User: The target is ribosomal protein L11 methylase PrmA: MNTTETINWKTFKEKLLQNPELDLQFQYAENKRVDASYHITEIKQAPITSVDCGGVLNKWTEIIVQLWEPENQQQLRAMKVKKALSIIDIVEKVLPLDNAATVKIEFGNSAFDTRQMFPNEIIIDGEDLIIDLRPDAVQCKAIDRGGSCGTTASGEECCAPAEKPKIELKNLAATSCCTPGSGCC

The starting design is a 90-residue minibinder: GEFSLSEEEKEEIFEELERIFEEFDLFFDAFIYPRGDAVYIDIYPLREDELSPRERRELRAELRAFFRRARRRYGPRIRLRLPNSEIEFN

Predicted structure:
């Protein structure tokens, strides 16, 4: 299992469609499950544009399924997968969702800071379909491309130009604003 | 002073509501919480607009019957609502 792999929306829905009668559960940390009384409160589609530490423009779309635990527990078992599918269908009638978008699950409670997490593994255990979640691992995208942090795809430092006011001074080019800790990029 | 329901009582309510909504092939969300001197049961049917007018009347009748059973079992301080429809049962 690769800790950096993601699942797109199409694949996520297909896994649900294969198991409509199972109880849908989420594991948000080792041996910790989202309470069975959780609700799906929002499904968000987030187009993202970024410039990474290598100076490269990146664009992608995320779909974020938000889970919420009411303070007063109403039930001892989780919703069936088919209920989650019905909720998705309601959302998609109003907001077309991109099948290629990356799926995340957003969750927090009084003991667990709200985070967006990736489906790590989908586990069938008896009558349960358990989506195991892993934290979002942060890493410089330039390293993923075989470069180093702070350089462009061509190997140049990714710092902004050294001059600011027209006043001085150029010895700043020697400080390489793409050096880690230099404050560039 | 404050009236509340146990976790087991809330589960009984949810299970009964599930049986009712299954008859109509609908899902729902429900919130059961104390407020003031009452316990509120707020029900949000999913896809209620897909019911015929007859089916909607039947669902409302079943929910009213459920409301009367709940008051007999848990006491008179139960409030049942369909907030999206602006209905409170009496």
């Amino acid at each position: 299992m690769n800790t950096t792999e993601t699942i797109n929306w199409k694949t996520f829905k297909e896994k649900l469609l294969q198991n409509p009668e199972l109880d849908l559960q989420f594991q948000y940390a080792e041996n910790k499950r989202v309470d069975a009384s959780y609700h799906i409160t929002e499904i968000k589609q987030a187009p993202i544009t970024s410039v990474d530490c290598g100076g490269v423009l990146n664009k992608w779309t995320e779909i974020i399924v938000q889970l919420w635990e009411p303070e007063n527990q109403q039930q001892l078992r989780a919703m069936k997968v088919k209920k989650a599918l019905s909720i998705i269908d309601i959302v998609e009638k109003v907001l077309p969702l991109d099948n290629a978008a990356t799926v995340k699950i957003e969750f927090g409670n009084s003991a667990f800071d709200t985070r967006q997490m990736f489906p790590n593994e989908i586990i069938i255990d008896g009558e349960d379909l358990i989506i195991d979640l892993r934290p979002d691992a942060v890493q410089c995208k330039a390293i993923d491309r075989g470069g180093s942090c702070g350089t462009t795809a061509s190997g140049e430092e990714c710092c902004a130009p050294a001059e600011k006011p027209k006043i001085e001074l150029k010895n700043l080019a020697a400080t390489s604003c793409c050096t880690p800790g230099s404050g560039c990029c | 002073g404050e009236f509340s329901l146990s976790e087991e009582e809330k589960e009984e309510i949810f299970e009964e509501l599930e049986r009712i909504f299954e008859e109509f092939d609908l899902f729902f969300d429900a919130f059961i919480y104390p407020r003031g001197d009452a316990v509120y049961i707020d029900i949000y049917p999913l896809r209620e607009d897909e019911l015929s007018p007859r089916e909607r009347r039947e669902l409302r009748a079943e929910l009213r019957a459920f409301f009367r059973r709940a008051r007999r079992r848990y006491g008179p301080r139960i409030r049942l609502r369909l907030p999206n429809s602006e209905i409170e049962f009496n």

Where do they meet?

Model: The target site spans a glutamine-rich loop from Asn72 to Arg77, strand residues His39 and Trp68, and a helical face from Lys82 to Lys93. The binder's first helix lies against that loop, and its first strand reaches His39, Trp68 and Lys83. Binder loop residues Phe27, Leu46, Arg47 and Glu50 meet the helical face. Nothing here is measured; every structure and outcome is a computed prediction.

User: Would K10F+F14L likely compromise the binder's hold on the target?

Model: Unlikely; the predicted hold stays about the same, and the starting design remains the incumbent. Both mutations sit in the first helix. Position 10 only grazes the target loop as either residue, while Leu14 gives up Phe14's packing against target Gln75. Elsewhere, binder Arg47 gains a hydrogen bond to Ser86 and binder Leu46 leaves Ile90, so gains and losses may cancel.

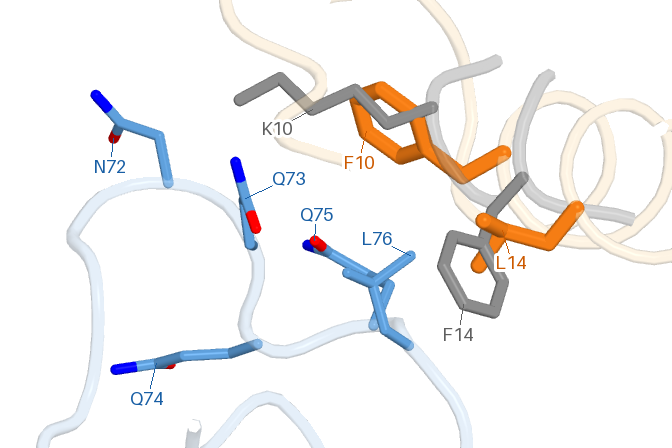
K10F+F14L beside target Asn72 through Leu76, with old side chains gray, new ones orange and target residues blue. Here and below, any dashes link polar atoms that lie close in one sampled model; a bond that most other predictions lack is treated as absent in the text.

User: Compared with the incumbent, does F28L+I32T improve binding?

Model: No, predicted binding declines sharply. In the incumbent's first strand, Phe28 hydrogen-bonds through its backbone to target Lys83, and Ile32 brushes Asn72 and Gln74. The variant cannot be placed reliably on the target, so contacts cannot say which mutation is responsible.

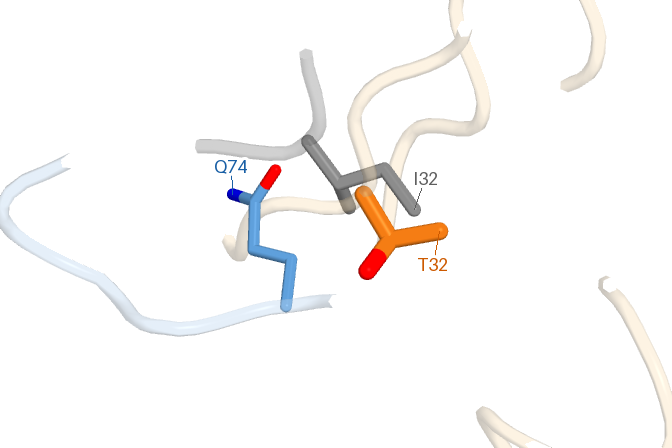
I32T beside target Gln74.

User: True or false: relative to the incumbent, E7L+E11D would favor binding.

Model: True, by a large predicted margin, and this becomes the incumbent. In the first helix, Glu7 rests only on target Gln73, whereas Leu7 lies along Gln73, Gln74, Gln75 and Leu76. Asp11 keeps Glu11's packing on Leu76 and its hydrogen bond to that residue's backbone. Binder Leu46 loses contact with Ile90. Leucine plausibly covers the loop's nonpolar surfaces better, though neither mutation is tested alone.

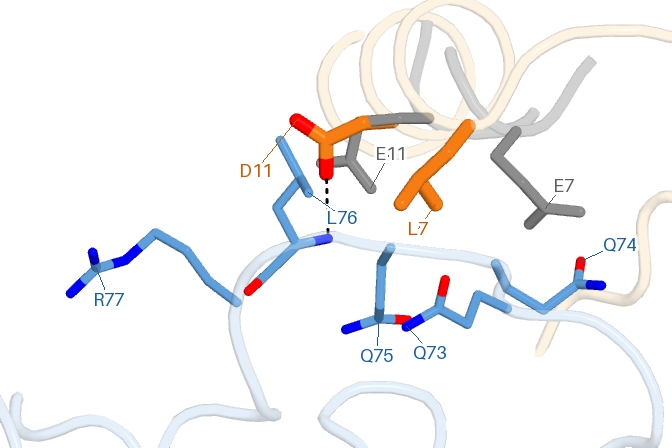
E7L+E11D beside target Gln73 through Arg77.

User: Would A30V+R47K likely compromise the hold?

Model: Unlikely; the hold is predicted to tighten, and both mutations carry forward. Ala30 only skims target His39 and Gln74, but Val30 makes a backbone hydrogen bond to Gln74. Binder Lys10 now packs against Gln74 too, and Asp11 bonds to it backbone to backbone. Lys47 preserves arginine's salt bridge to target Asp89 and its contact with Ile90. Valine's preference for strands may steady this region, but the credit belongs to the pair.

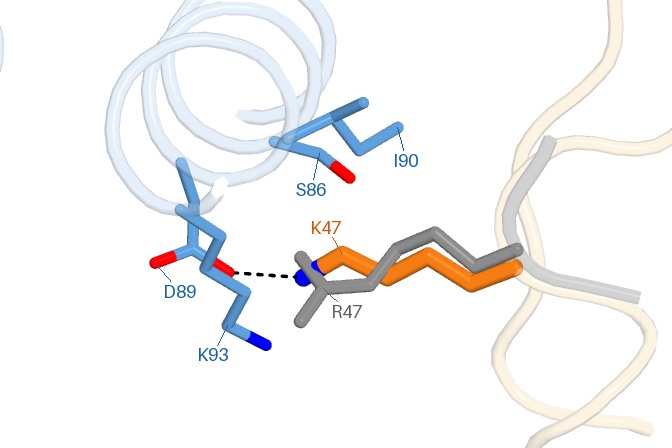
R47K beside target Ser86, Asp89, Ile90 and Lys93.

User: Does the K10R+F28V version bind better than the new incumbent?

Model: No, modelled binding falls steeply. Arg10 keeps the hydrogen bond to target Gln73's backbone, and Val28 keeps the backbone bond to Lys83. However, target Gln74 loses its packing with binder positions 7 and 10 and its hydrogen bonds with Asp11 and Val30. That looser grip on the loop may contribute.

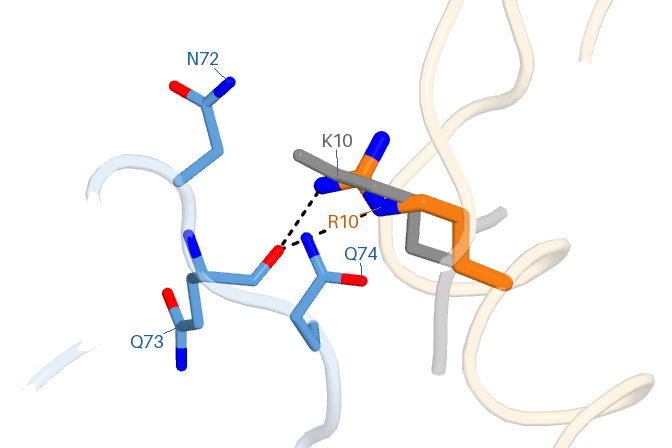
K10R beside target Asn72, Gln73 and Gln74.

User: True or false: K10R+V30Q would favor binding.

Model: False; predicted binding is essentially unaffected, and the incumbent stays. Positions 7, 10 and 11 lose the same Gln74 contacts, but binder Gln30 hydrogen-bonds to Gln74's backbone, replacing Val30's bond. Since both rounds share K10R, the previous drop may reflect F28V or the missing bond at position 30.

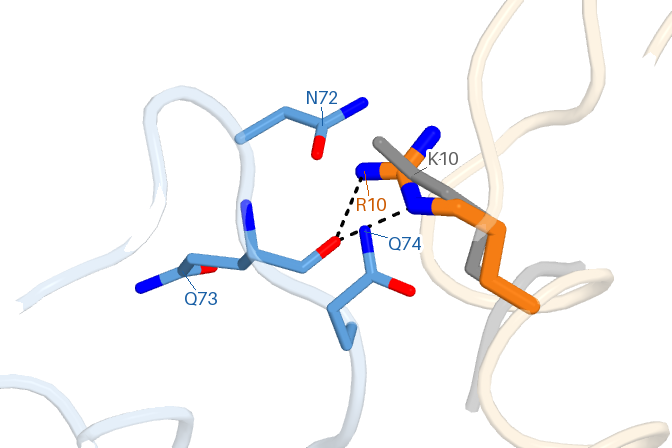
K10R with target loop residues Asn72 through Gln74.

User: Would K10E+F27M likely compromise the hold?

Model: Yes, severely, according to the prediction. The incumbent's Lys10 engages target Gln73 and Gln74, while its Phe27 lies against Lys82, Lys83 and Ser86. No dependable bound arrangement emerges for the variant. The charge reversal, the loss of the ring, or both could be to blame.

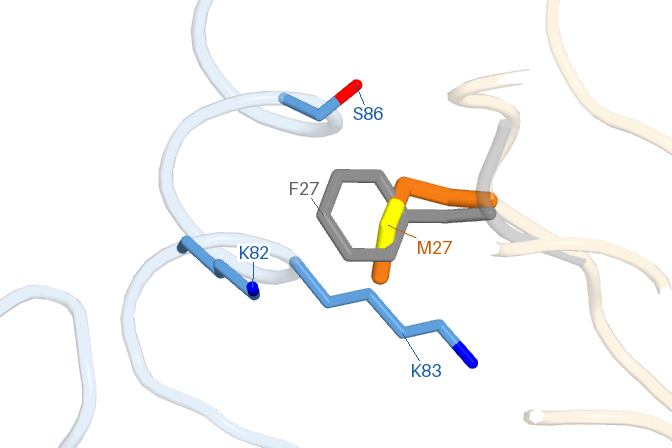
F27M, overlaid on the earlier design's pose, beside target Lys82, Lys83 and Ser86.

User: Compared with the incumbent, does F14V improve binding?

Model: Yes, predicted binding improves, making this the incumbent. Binder Val14 packs against target Gln75 just as Phe14 does, so the contacts do not explain the gain. A smaller side chain might let the helix settle against the loop, although leucine, paired with K10F in an earlier design, brings no benefit.

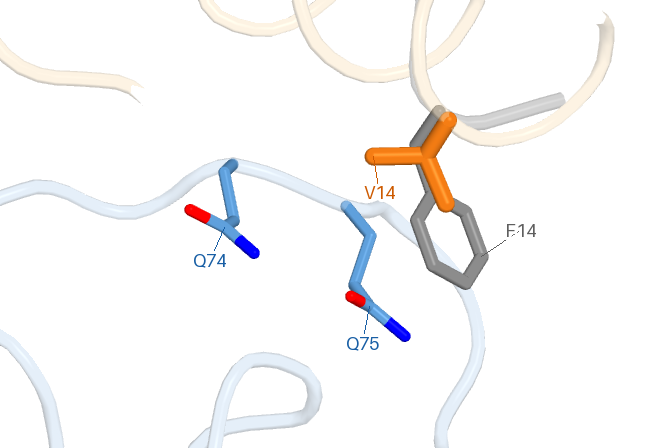
F14V beside target Gln74 and Gln75.

User: True or false: L7S+I32Q would favor binding.

Model: False; it is predicted to disfavor binding strongly. Of Leu7's broad contact with the target loop, small, polar Ser7 retains only Leu76. The incumbent's Ile32 packs against target Gln74 and bonds to it through its backbone, whereas Gln32 merely brushes Asn72 and Gln73. Binder Asp11 and Val30 also lose their Gln74 bonds, suggesting that helix and strand grip the loop together.

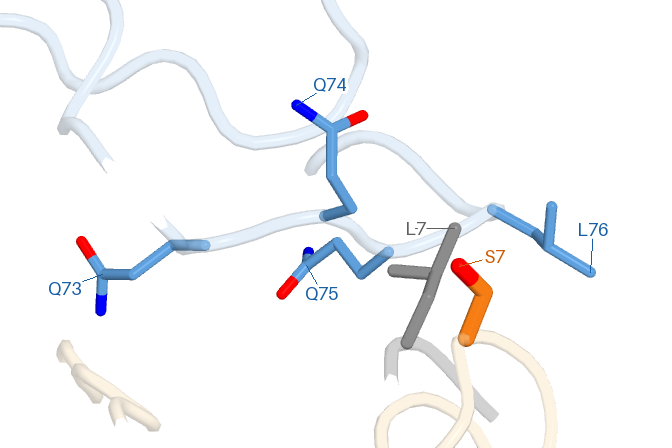
L7S beside target Gln73 through Leu76.

User: Would L7P+K47A likely compromise the hold?

Model: Yes, the expected hold is far weaker. Pro7 scarcely reaches target Gln74, giving up leucine's packing, and proline may also distort the helix. Ala47 loses the salt bridge to target Asp89 and most contact with Ile90. Two patches suffer at once, so their costs cannot be separated.

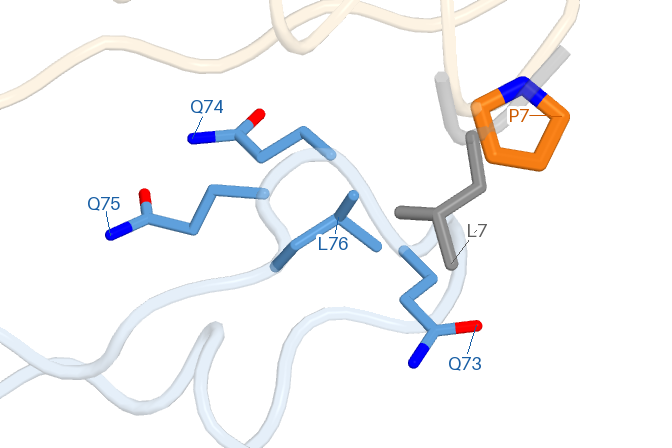
L7P beside target Gln73 through Leu76.

User: Does the I32S+Y33R version bind better than the incumbent?

Model: No, computed binding declines. In the first strand, Ser32 keeps the backbone bond to target Gln74 but lacks isoleucine's packing. Position 33 trades a glancing contact with Asn72 for one with Gln74. Binder Asp11 and Val30 lose their Gln74 bonds, and Leu46, back on Ile90 in the incumbent, slips off. The strand may need nonpolar bulk to stay seated.

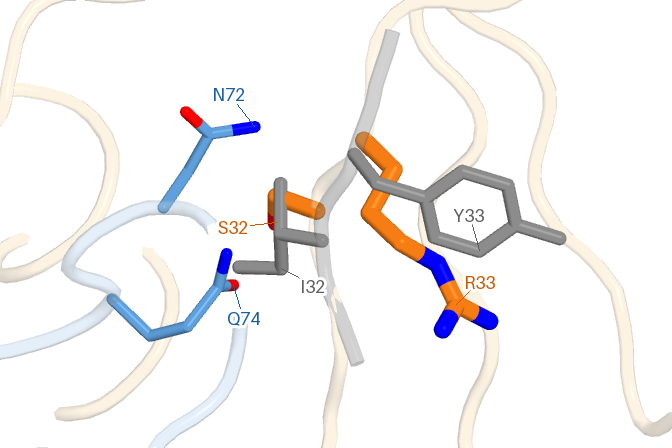
I32S+Y33R beside target Asn72 and Gln74.

User: True or false: E50K would favor binding.

Model: False; predicted binding is about the same, so Glu50 stays. The mutation removes this loop residue's salt bridge with target Lys93, and Lys50 finds no lasting partner. The bridge apparently adds little, as is common for charge pairs exposed to water.

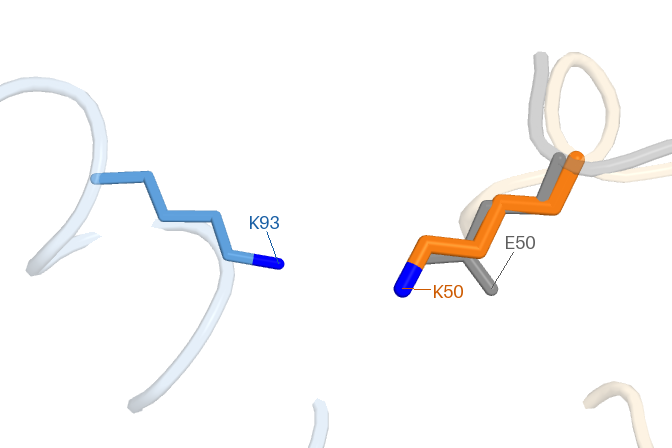
E50K beside target Lys93.

User: Would L46S likely compromise the hold?

Model: Yes, the predicted loss is large. Binder Leu46 rests on target Ile90, and with serine there the complex has no trustworthy placement. A nonpolar partner suits isoleucine, but that contact comes and goes in other rounds, even disappearing during an improvement. Leucine may therefore also support the binder's own loop.

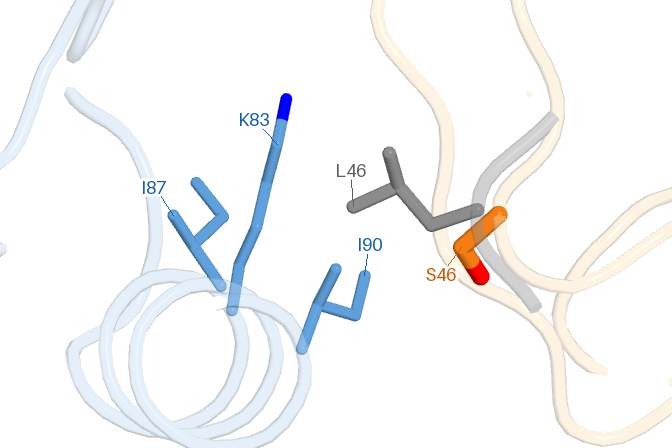
L46S, overlaid on the earlier design's pose, beside target Lys83, Ile87 and Ile90.

User: Compared with the incumbent, does F27I improve binding?

Model: No, predicted binding declines. Ile27 still meets target Lys83 and Ser86 but exchanges Lys82 for Ile87, and binder Glu50 loses its salt bridge. A flat ring probably covers the lysines' hydrocarbon stems better than a branched side chain does.

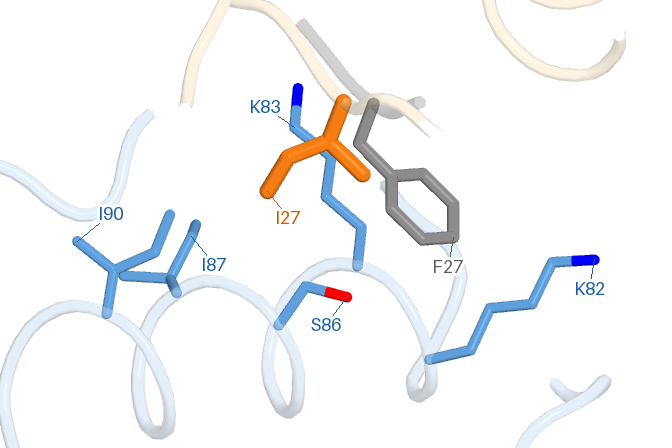
F27I beside target Lys82, Lys83, Ser86, Ile87 and Ile90.

User: True or false: F31V would favor binding.

Model: False; modelled binding is on a par, and the incumbent stays. Binder Phe31 packs against target His39 and Trp68, whereas Val31 only grazes His39 and Gln74. This aromatic contact from the first strand seems dispensable.

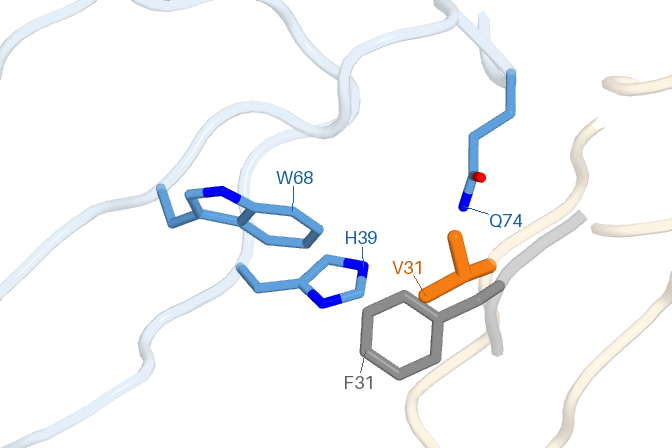
F31V beside target His39, Trp68 and Gln74.

User: Would F28Y likely compromise the hold?

Model: Yes, the predicted hold weakens. Tyr28 keeps the backbone bond to target Lys83. Binder Glu50 loses its bridge to Lys93, but E50K suggests that costs little, so the contacts leave the decline unexplained. The added hydroxyl may disturb the binder's internal packing.

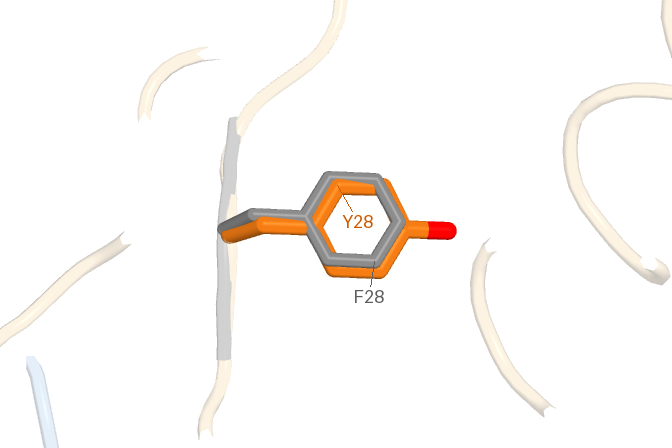
F28Y, with no target residue near enough to be drawn.

User: Which design is best overall?

Model: The incumbent carrying E7L+E11D+F14V+A30V+R47K has a confidently modelled interface and is predicted to bind far better than the start.

Its sequence is: GEFSLSLEEKDEIVEELERIFEEFDLFFDVFIYPRGDAVYIDIYPLKEDELSPRERRELRAELRAFFRRARRRYGPRIRLRLPNSEIEFN

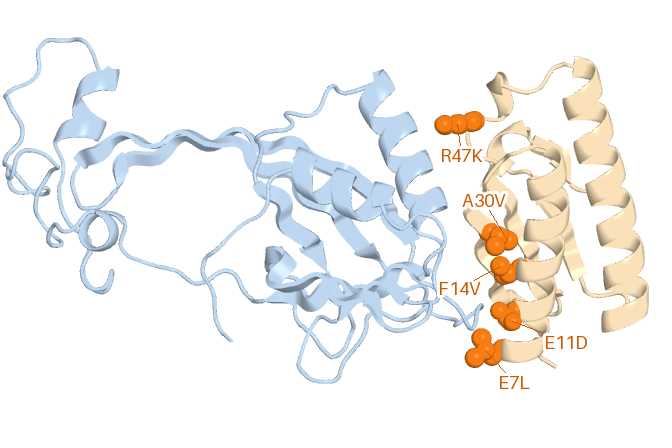
The whole final complex, with the target pale blue, the binder pale orange and side chains that differ from the start as orange spheres.

User: What does this target want from a binder?

Model: The predictions favor a close grip on the target loop from Gln73 to Leu76, centered on Gln74. The binder's helix supplies nonpolar Leu7, hydrogen-bonding Lys10 and Asp11, and compact Val14. Its strand adds branched, nonpolar Val30 and Ile32, whose backbones bond to Gln74. Only Val14's benefit is isolated; the other gains come in pairs.

Toward the target's helical face, they favor phenylalanine at binder positions 27 and 28 and a hydrophobic residue such as leucine at 46, each supported by a single mutation. The best design also keeps a positive side chain at 47 opposite target Asp89, and Asp29, never varied, opposite Lys83. The binder's Phe31 ring and Glu50 salt bridge appear optional.

The predictions argue against serine at 46, isoleucine at 27 and tyrosine at 28. With less certainty, because the mutations are paired, they also discourage serine or proline at 7, polar residues at 32, smaller side chains at 28, glutamate at 10, methionine at 27 and alanine at 47.